# Fitting a nanobody to a surface of acids and hydrophobic side chains

How does a binder grip a surface where acidic side chains lie beside hydrophobic ones? Carboxylates need charged or polar partners to make up for the water they lose, while rings and aliphatic groups need a close fit. This site on the bacterial UPF0102 protein F3059_09285 poses both problems.

Target sequence: MADHNELGEKGEEIALQHLEKNGFEILDTNWRFGKDEIDIIARKSDELIIVEVKTRINEYFGDPEEFVSTGKQKRLIKAANAYIEEKDLDLETRFDVIAIILNSKYQKINHIEEAFGPQW

Starting nanobody: QVQLVESGGGLVQAGGSLRLSCAASGRTRRIYAIAWFRRAPGKEREFVAAIGRRGRRTYYTDSVKGRFTISRDHAKNTVSLQMNSLRPEDTAVYYCAAIRLADFRLGLVDSWGQGTRVTVSA

Structure prediction before any mutation:
Amino acid sequence: MADHNELGEKGEEIALQHLEKNGFEILDTNWRFGKDEIDIIARKSDELIIVEVKTRINEYFGDPEEFVSTGKQKRLIKAANAYIEEKDLDLETRFDVIAIILNSKYQKINHIEEAFGPQW
Amino acid sequence: QVQLVESGGGLVQAGGSLRLSCAASGRTRRIYAIAWFRRAPGKEREFVAAIGRRGRRTYYTDSVKGRFTISRDHAKNTVSLQMNSLRPEDTAVYYCAAIRLADFRLGLVDSWGQGTRVTVSA
């Protein structure tokens, strides 16, 4: 099995291929804002899609809150806002998670659309 | 800054309908969503419904799902809340609020309207 760096890079490649195959336009990858980074920024159906990629070797990812912590959600929202302002975009924003299981037996992709949203 | 003006409140019998309107003007570019909140006598302000800046995503609190519909008219830069099957517990002052993306969480509203009163009689 690849080490952590190779596993993460492979997961991001798989996520990109998945998005492209499913009609997403890739706008940026590994986009940085200060100390924060957005793994993939895509567009589909006049929506801006902020994608966090999570790659594991085992089948258990846990509850939804284990995908993206509250602290990470706040950082992603802040980075997304910066991206929108920098690119002067007029798109609604959606936050997705692509959870990937990658091991010697198989590859499994779970694309969780709108993995988190507004807290009202 | 964003300016918000509500209208359409009034007195209606239970089971009836009202349509609220929120007119937005000023710097609307940074607004992620326009939301409706309400405050009943003696209670805290609570979320009712929200719509994204392009009108594609809508959100509703559970107690109004199926009865209330939020919509957006881009030409008039207005957001409407159609309230059907009204109940006495819907009685409140309804406020329009502008939410920036960075203000996703409750309590970080960029701008509030002055409110419009809705009274639902038994």

All structures and binding effects described here are computed, not measured. Residues are numbered sequentially along each chain rather than by an antibody scheme. Each trial edits the parent, the best design so far, and CDR1, CDR2 and CDR3 are the nanobody's binding loops.

## Aspartate in place of Ala35

If aspartate is put in place of Ala35 in CDR1, predicted binding goes down. The alanine only grazes target Trp120, and the variant has no reliable modelled pose. A charge may be costly in such a spot beside an indole ring.

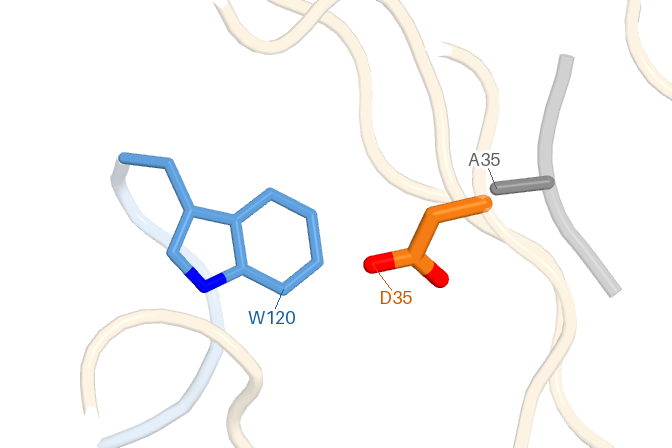
Aspartate (orange) in place of Ala35 (gray), with target Trp120 (blue). Only one of the repeated predictions is pictured each time, with dashes for its possible hydrogen bonds; the text follows the consensus of the predictions, so the two can differ.

## Proline in place of Leu106

When proline is introduced in place of Leu106 in CDR3, predicted binding improves. Leucine only brushes target Gln119 and proline makes no lasting contact, so the ring may act by shaping the loop. Binder Phe104 gains a backbone-to-backbone hydrogen bond with target Gln119, and binder Arg105 meets target Trp120 as binder Ala50 and Ile99 leave it. This design becomes the parent.

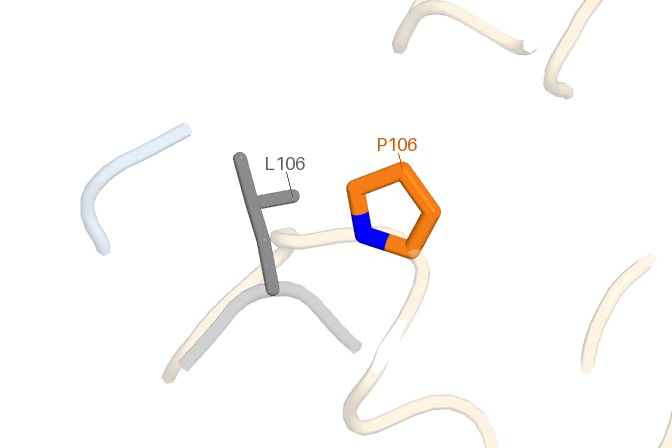
Proline in place of Leu106, with the old binder laid onto the new pose.

## Methionine in place of Leu101

With methionine in place of Leu101 in CDR3, predicted affinity hardly moves. Both hydrophobic side chains rest against target Ile77 and Asn81 on a helix, apparently doing the same job. The parent keeps leucine.

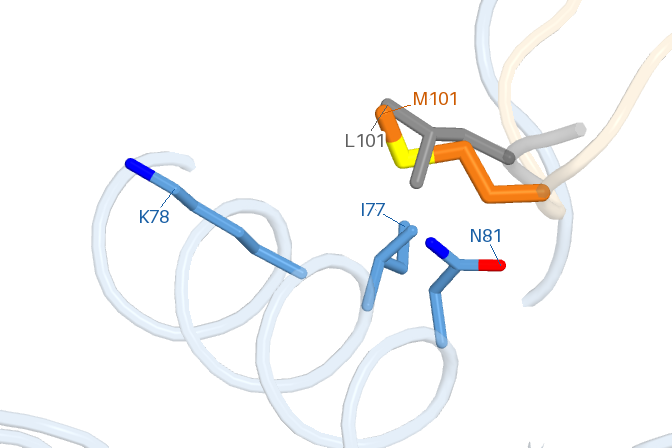
Methionine in place of Leu101, with target Ile77, Lys78 and Asn81.

## Histidine in place of Phe104

Histidine in place of Phe104 in CDR3 pushes predicted binding sharply downward. Phenylalanine lies against target Pro118 and Trp120 while its backbone bonds to target Gln119. The variant cannot be placed with confidence, suggesting that a smaller, more polar ring suits this patch poorly.

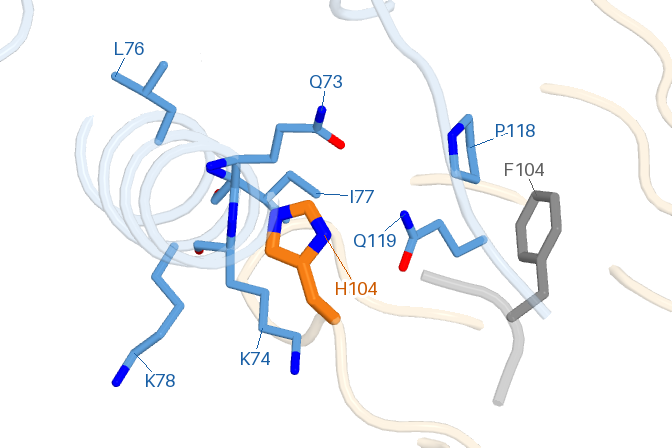
Histidine in place of Phe104, laid onto the parent's pose, with target Ile77, Pro118 and Gln119.

## Tyrosine in place of Arg100

If tyrosine is put in place of Arg100 in CDR3, binding is expected to fall. Arginine forms a salt bridge with target Glu85, whereas tyrosine just skims target Asn81. The lost charge pair is the likely cost.

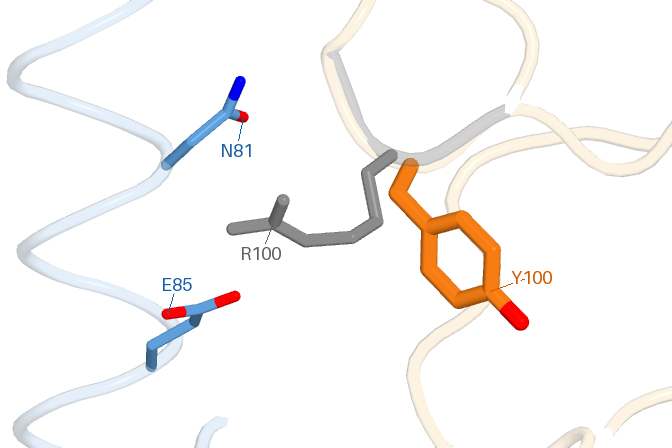
Tyrosine in place of Arg100, with target Asn81 and Glu85.

## Isoleucine, threonine and tyrosine in place of Arg53, Leu101 and Phe104

When the parent takes isoleucine in place of Arg53, threonine in place of Leu101 and tyrosine in place of Phe104, predicted binding weakens. Position 53, in CDR2, loses a salt bridge to target Asp90 and a backbone hydrogen bond to target Glu92. Threonine scarcely reaches the helix, while tyrosine keeps phenylalanine's contacts. The first two edits look more suspect, but none is tested alone.

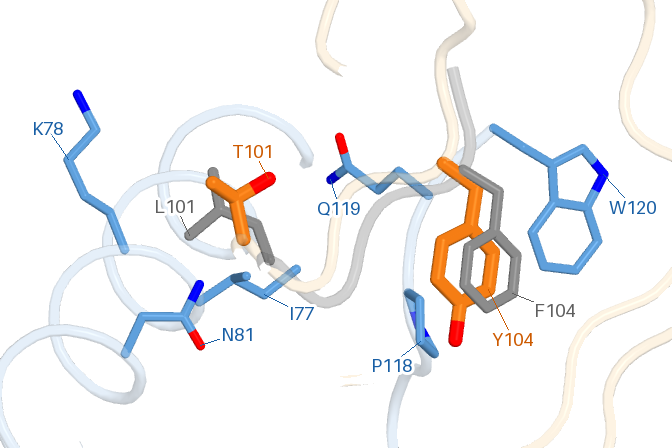
Tyrosine in place of Phe104 and threonine in place of Leu101, with target Ile77, Asn81, Pro118 and Trp120.

## Glycine in place of Arg100

With glycine in place of Arg100, predicted affinity drops steeply. No dependable pose emerges. Like tyrosine, glycine cannot form the salt bridge with target Glu85, and it may also loosen the loop.

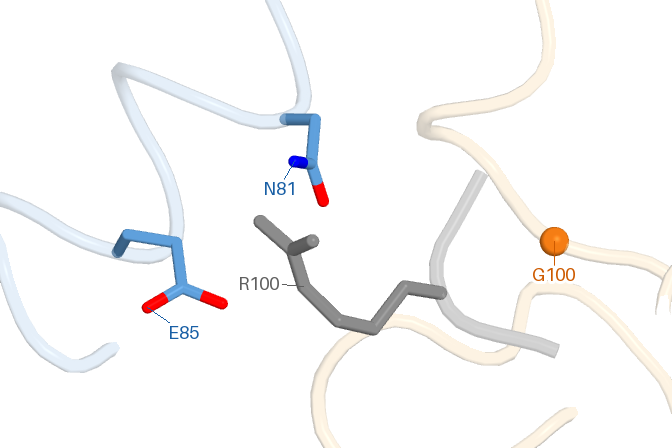
Glycine in place of Arg100, with target Asn81 and Glu85.

## Valine in place of Tyr59

Basically, valine in place of Tyr59 in CDR2 pushes predicted binding far downward. Tyrosine covers target Pro118 and Trp120, and without it the pose is uncertain. Valine is probably too short to replace that flat ring.

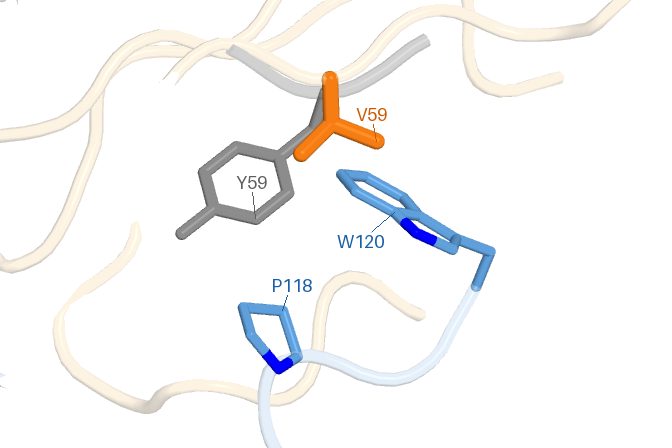
Valine in place of Tyr59, with target Pro118 and Trp120.

## Asparagine, leucine and phenylalanine in place of Leu101, Ala102 and Asp103

If CDR3 takes asparagine in place of Leu101, leucine in place of Ala102 and phenylalanine in place of Asp103, predicted binding goes up. Position 101 trades packing for a hydrogen bond to target Asn81. Where alanine touches target Ile77, leucine reaches target Asn81, Thr93 and Phe95, and its backbone bonds to target Asn81 and Gln119. Phenylalanine replaces a barely engaged aspartate and lies along target Lys74, Ile77 and Gln119.

Added hydrophobic burial and hydrogen bonding plausibly both help, though the credit belongs to the set. All three edits are carried forward.

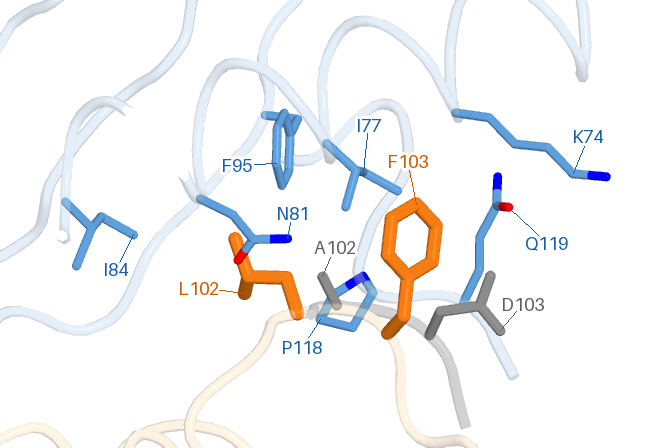
Leucine in place of Ala102 and phenylalanine in place of Asp103, with target Lys74, Ile77, Asn81, Phe95 and Gln119.

## Glutamine, methionine and leucine in place of Arg56, Leu102 and Phe104

When the parent takes glutamine in place of Arg56, methionine in place of Leu102 and leucine in place of Phe104, predicted binding weakens greatly. Glutamine keeps the CDR2 hydrogen bonds to target Ser45 and Glu92, and methionine still reaches target Phe95. However, positions 102 and 104 both lose their backbone bonds to target Gln119, and position 104 gives up target Pro118 and Trp120. That points to CDR3 without isolating either edit.

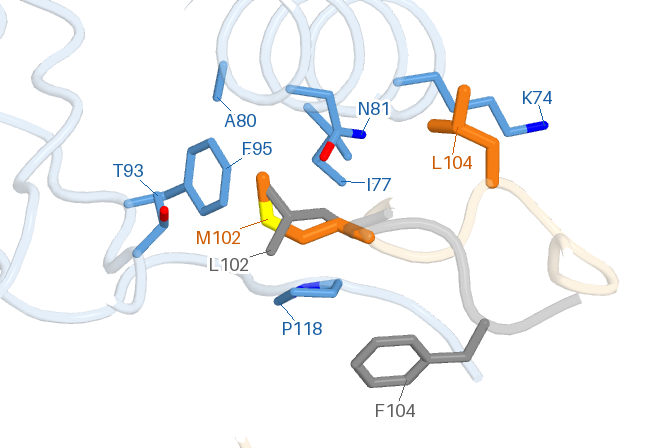
Methionine in place of Leu102 and leucine in place of Phe104, with target Asn81, Thr93, Phe95 and Pro118.

## Serine in place of Asn101

With serine in place of Asn101, computed affinity moves downward. Both residues form a hydrogen bond to target Asn81, and their neighbours even gain packing, so the contacts do not explain the loss.

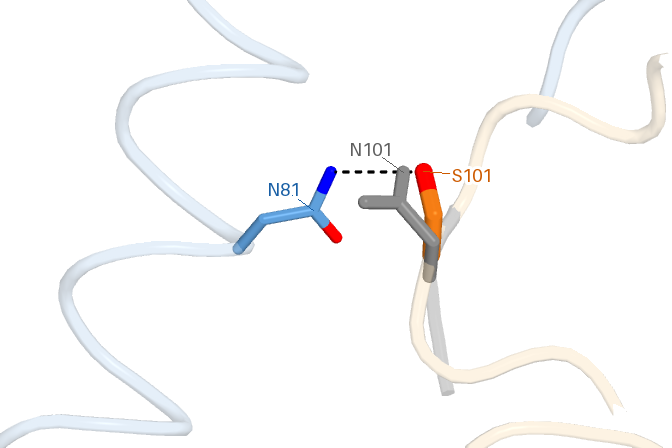
Serine in place of Asn101, with target Asn81.

## Tryptophan in place of Leu102

Tryptophan in place of Leu102 pushes predicted binding far downward. It contacts only target Pro118, forfeiting leucine's packing against target Thr93 and Phe95 and its backbone bonds to target Asn81 and Gln119. The indole is probably too bulky for this space.

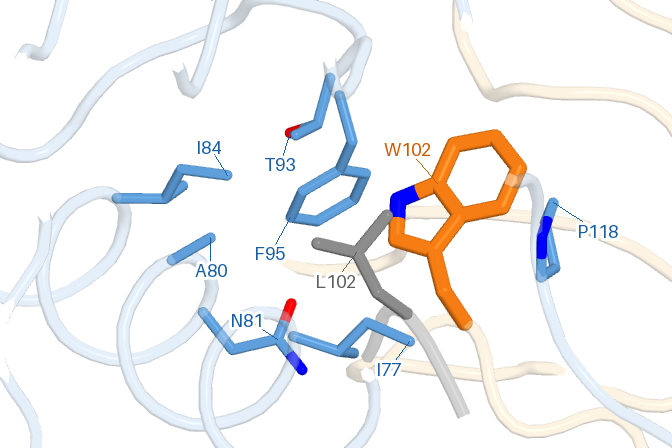
Tryptophan in place of Leu102, with target Asn81, Thr93, Phe95 and Pro118.

## Histidine in place of Arg54

If histidine is put in place of Arg54 in CDR2, predicted binding stays about flat. Salt bridges to target Asp46 and Asp90 disappear, but histidine forms hydrogen bonds with that same Asp90 and keeps the backbone bond to target Glu92, which may compensate. The parent keeps arginine.

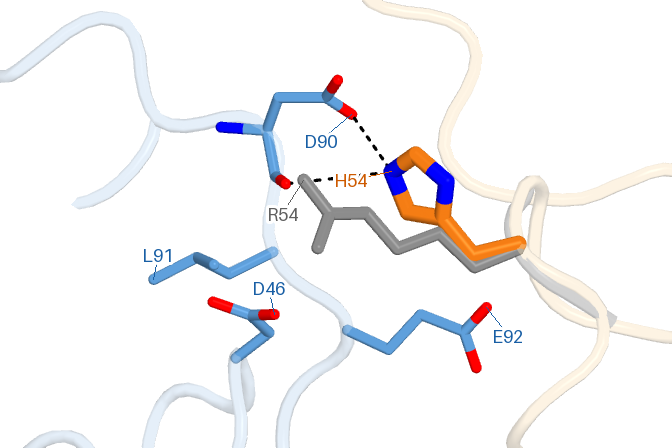
Histidine in place of Arg54, with target Asp46, Asp90 and Glu92.

## Asparagine in place of Arg30

When asparagine is introduced in place of Arg30 in CDR1, predicted binding weakens. Arginine leans on target Glu85, while asparagine hardly reaches target Asp88. Length and positive charge probably both help beside these acids.

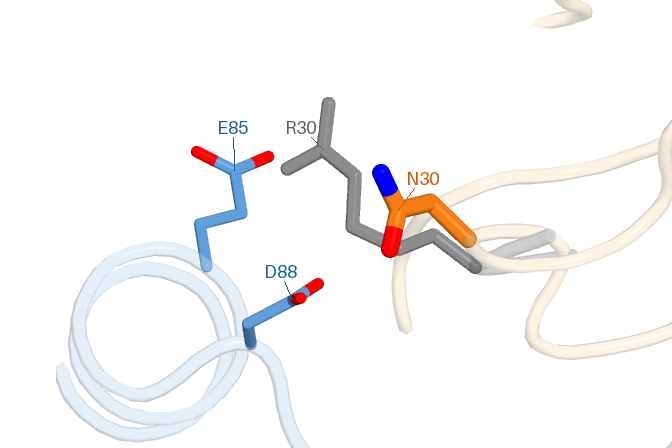
Asparagine in place of Arg30, with target Glu85 and Asp88.

## Serine in place of Gly52

With serine in place of Gly52 in CDR2, predicted affinity moves upward. Glycine only grazes target Glu92, whereas serine sits against it and adds a hydrogen bond, a natural role for a hydroxyl beside a carboxylate. Binder Gly55 and Arg57 lose their backbone bonds to that glutamate, but CDR1 gains hydrogen bonds and binder Arg56 forms a salt bridge with target Glu47, so the benefit may be spread out. The edit is kept.

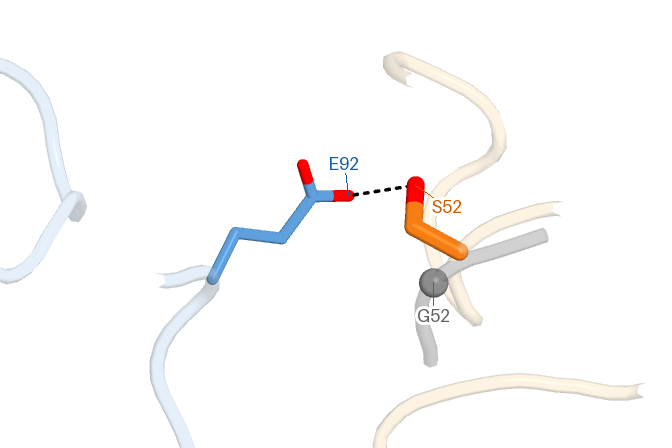
Serine in place of Gly52, with target Glu92.

## What this target wants from a binder

The best design combines Ser52, Asn101, Leu102, Phe103 and Pro106. It has a confidently modelled interface and is predicted to bind far better than the start.

Final sequence: QVQLVESGGGLVQAGGSLRLSCAASGRTRRIYAIAWFRRAPGKEREFVAAISRRGRRTYYTDSVKGRFTISRDHAKNTVSLQMNSLRPEDTAVYYCAAIRNLFFRPGLVDSWGQGTRVTVSA

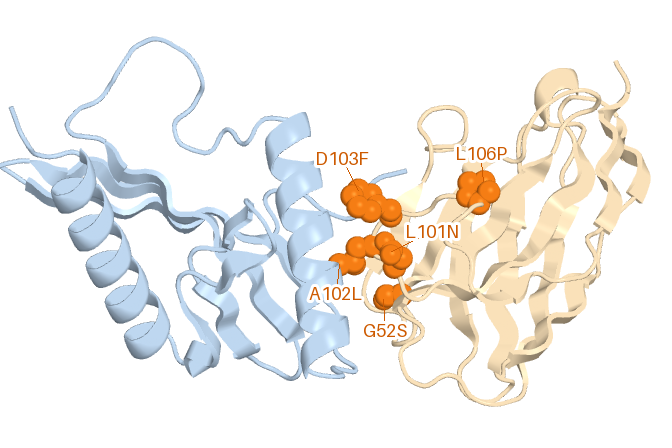
The final complex, with the target pale blue, the binder pale orange and the changed side chains as orange spheres.

On the hydrophobic side, the predictions favor aromatic rings at binder positions 59 and 104, against target Pro118 and Trp120. They also favor asparagine, leucine and phenylalanine together at 101 to 103, followed by proline at 106. This arrangement puts leucine against target Phe95 and pairs the loop's backbone with target Gln119.

On the acidic side, they favor a small hydrogen bond donor at binder position 52 and arginines at 30 and 100, although Arg100 shows no steady contact in the final complex. Binder arginines 29, 53, 56 and 57 supply further salt bridges, while position 54 tolerates histidine.

The predictions argue against aspartate at 35, valine at 59, serine at 101, a bulky indole at 102 and a small polar ring at 104.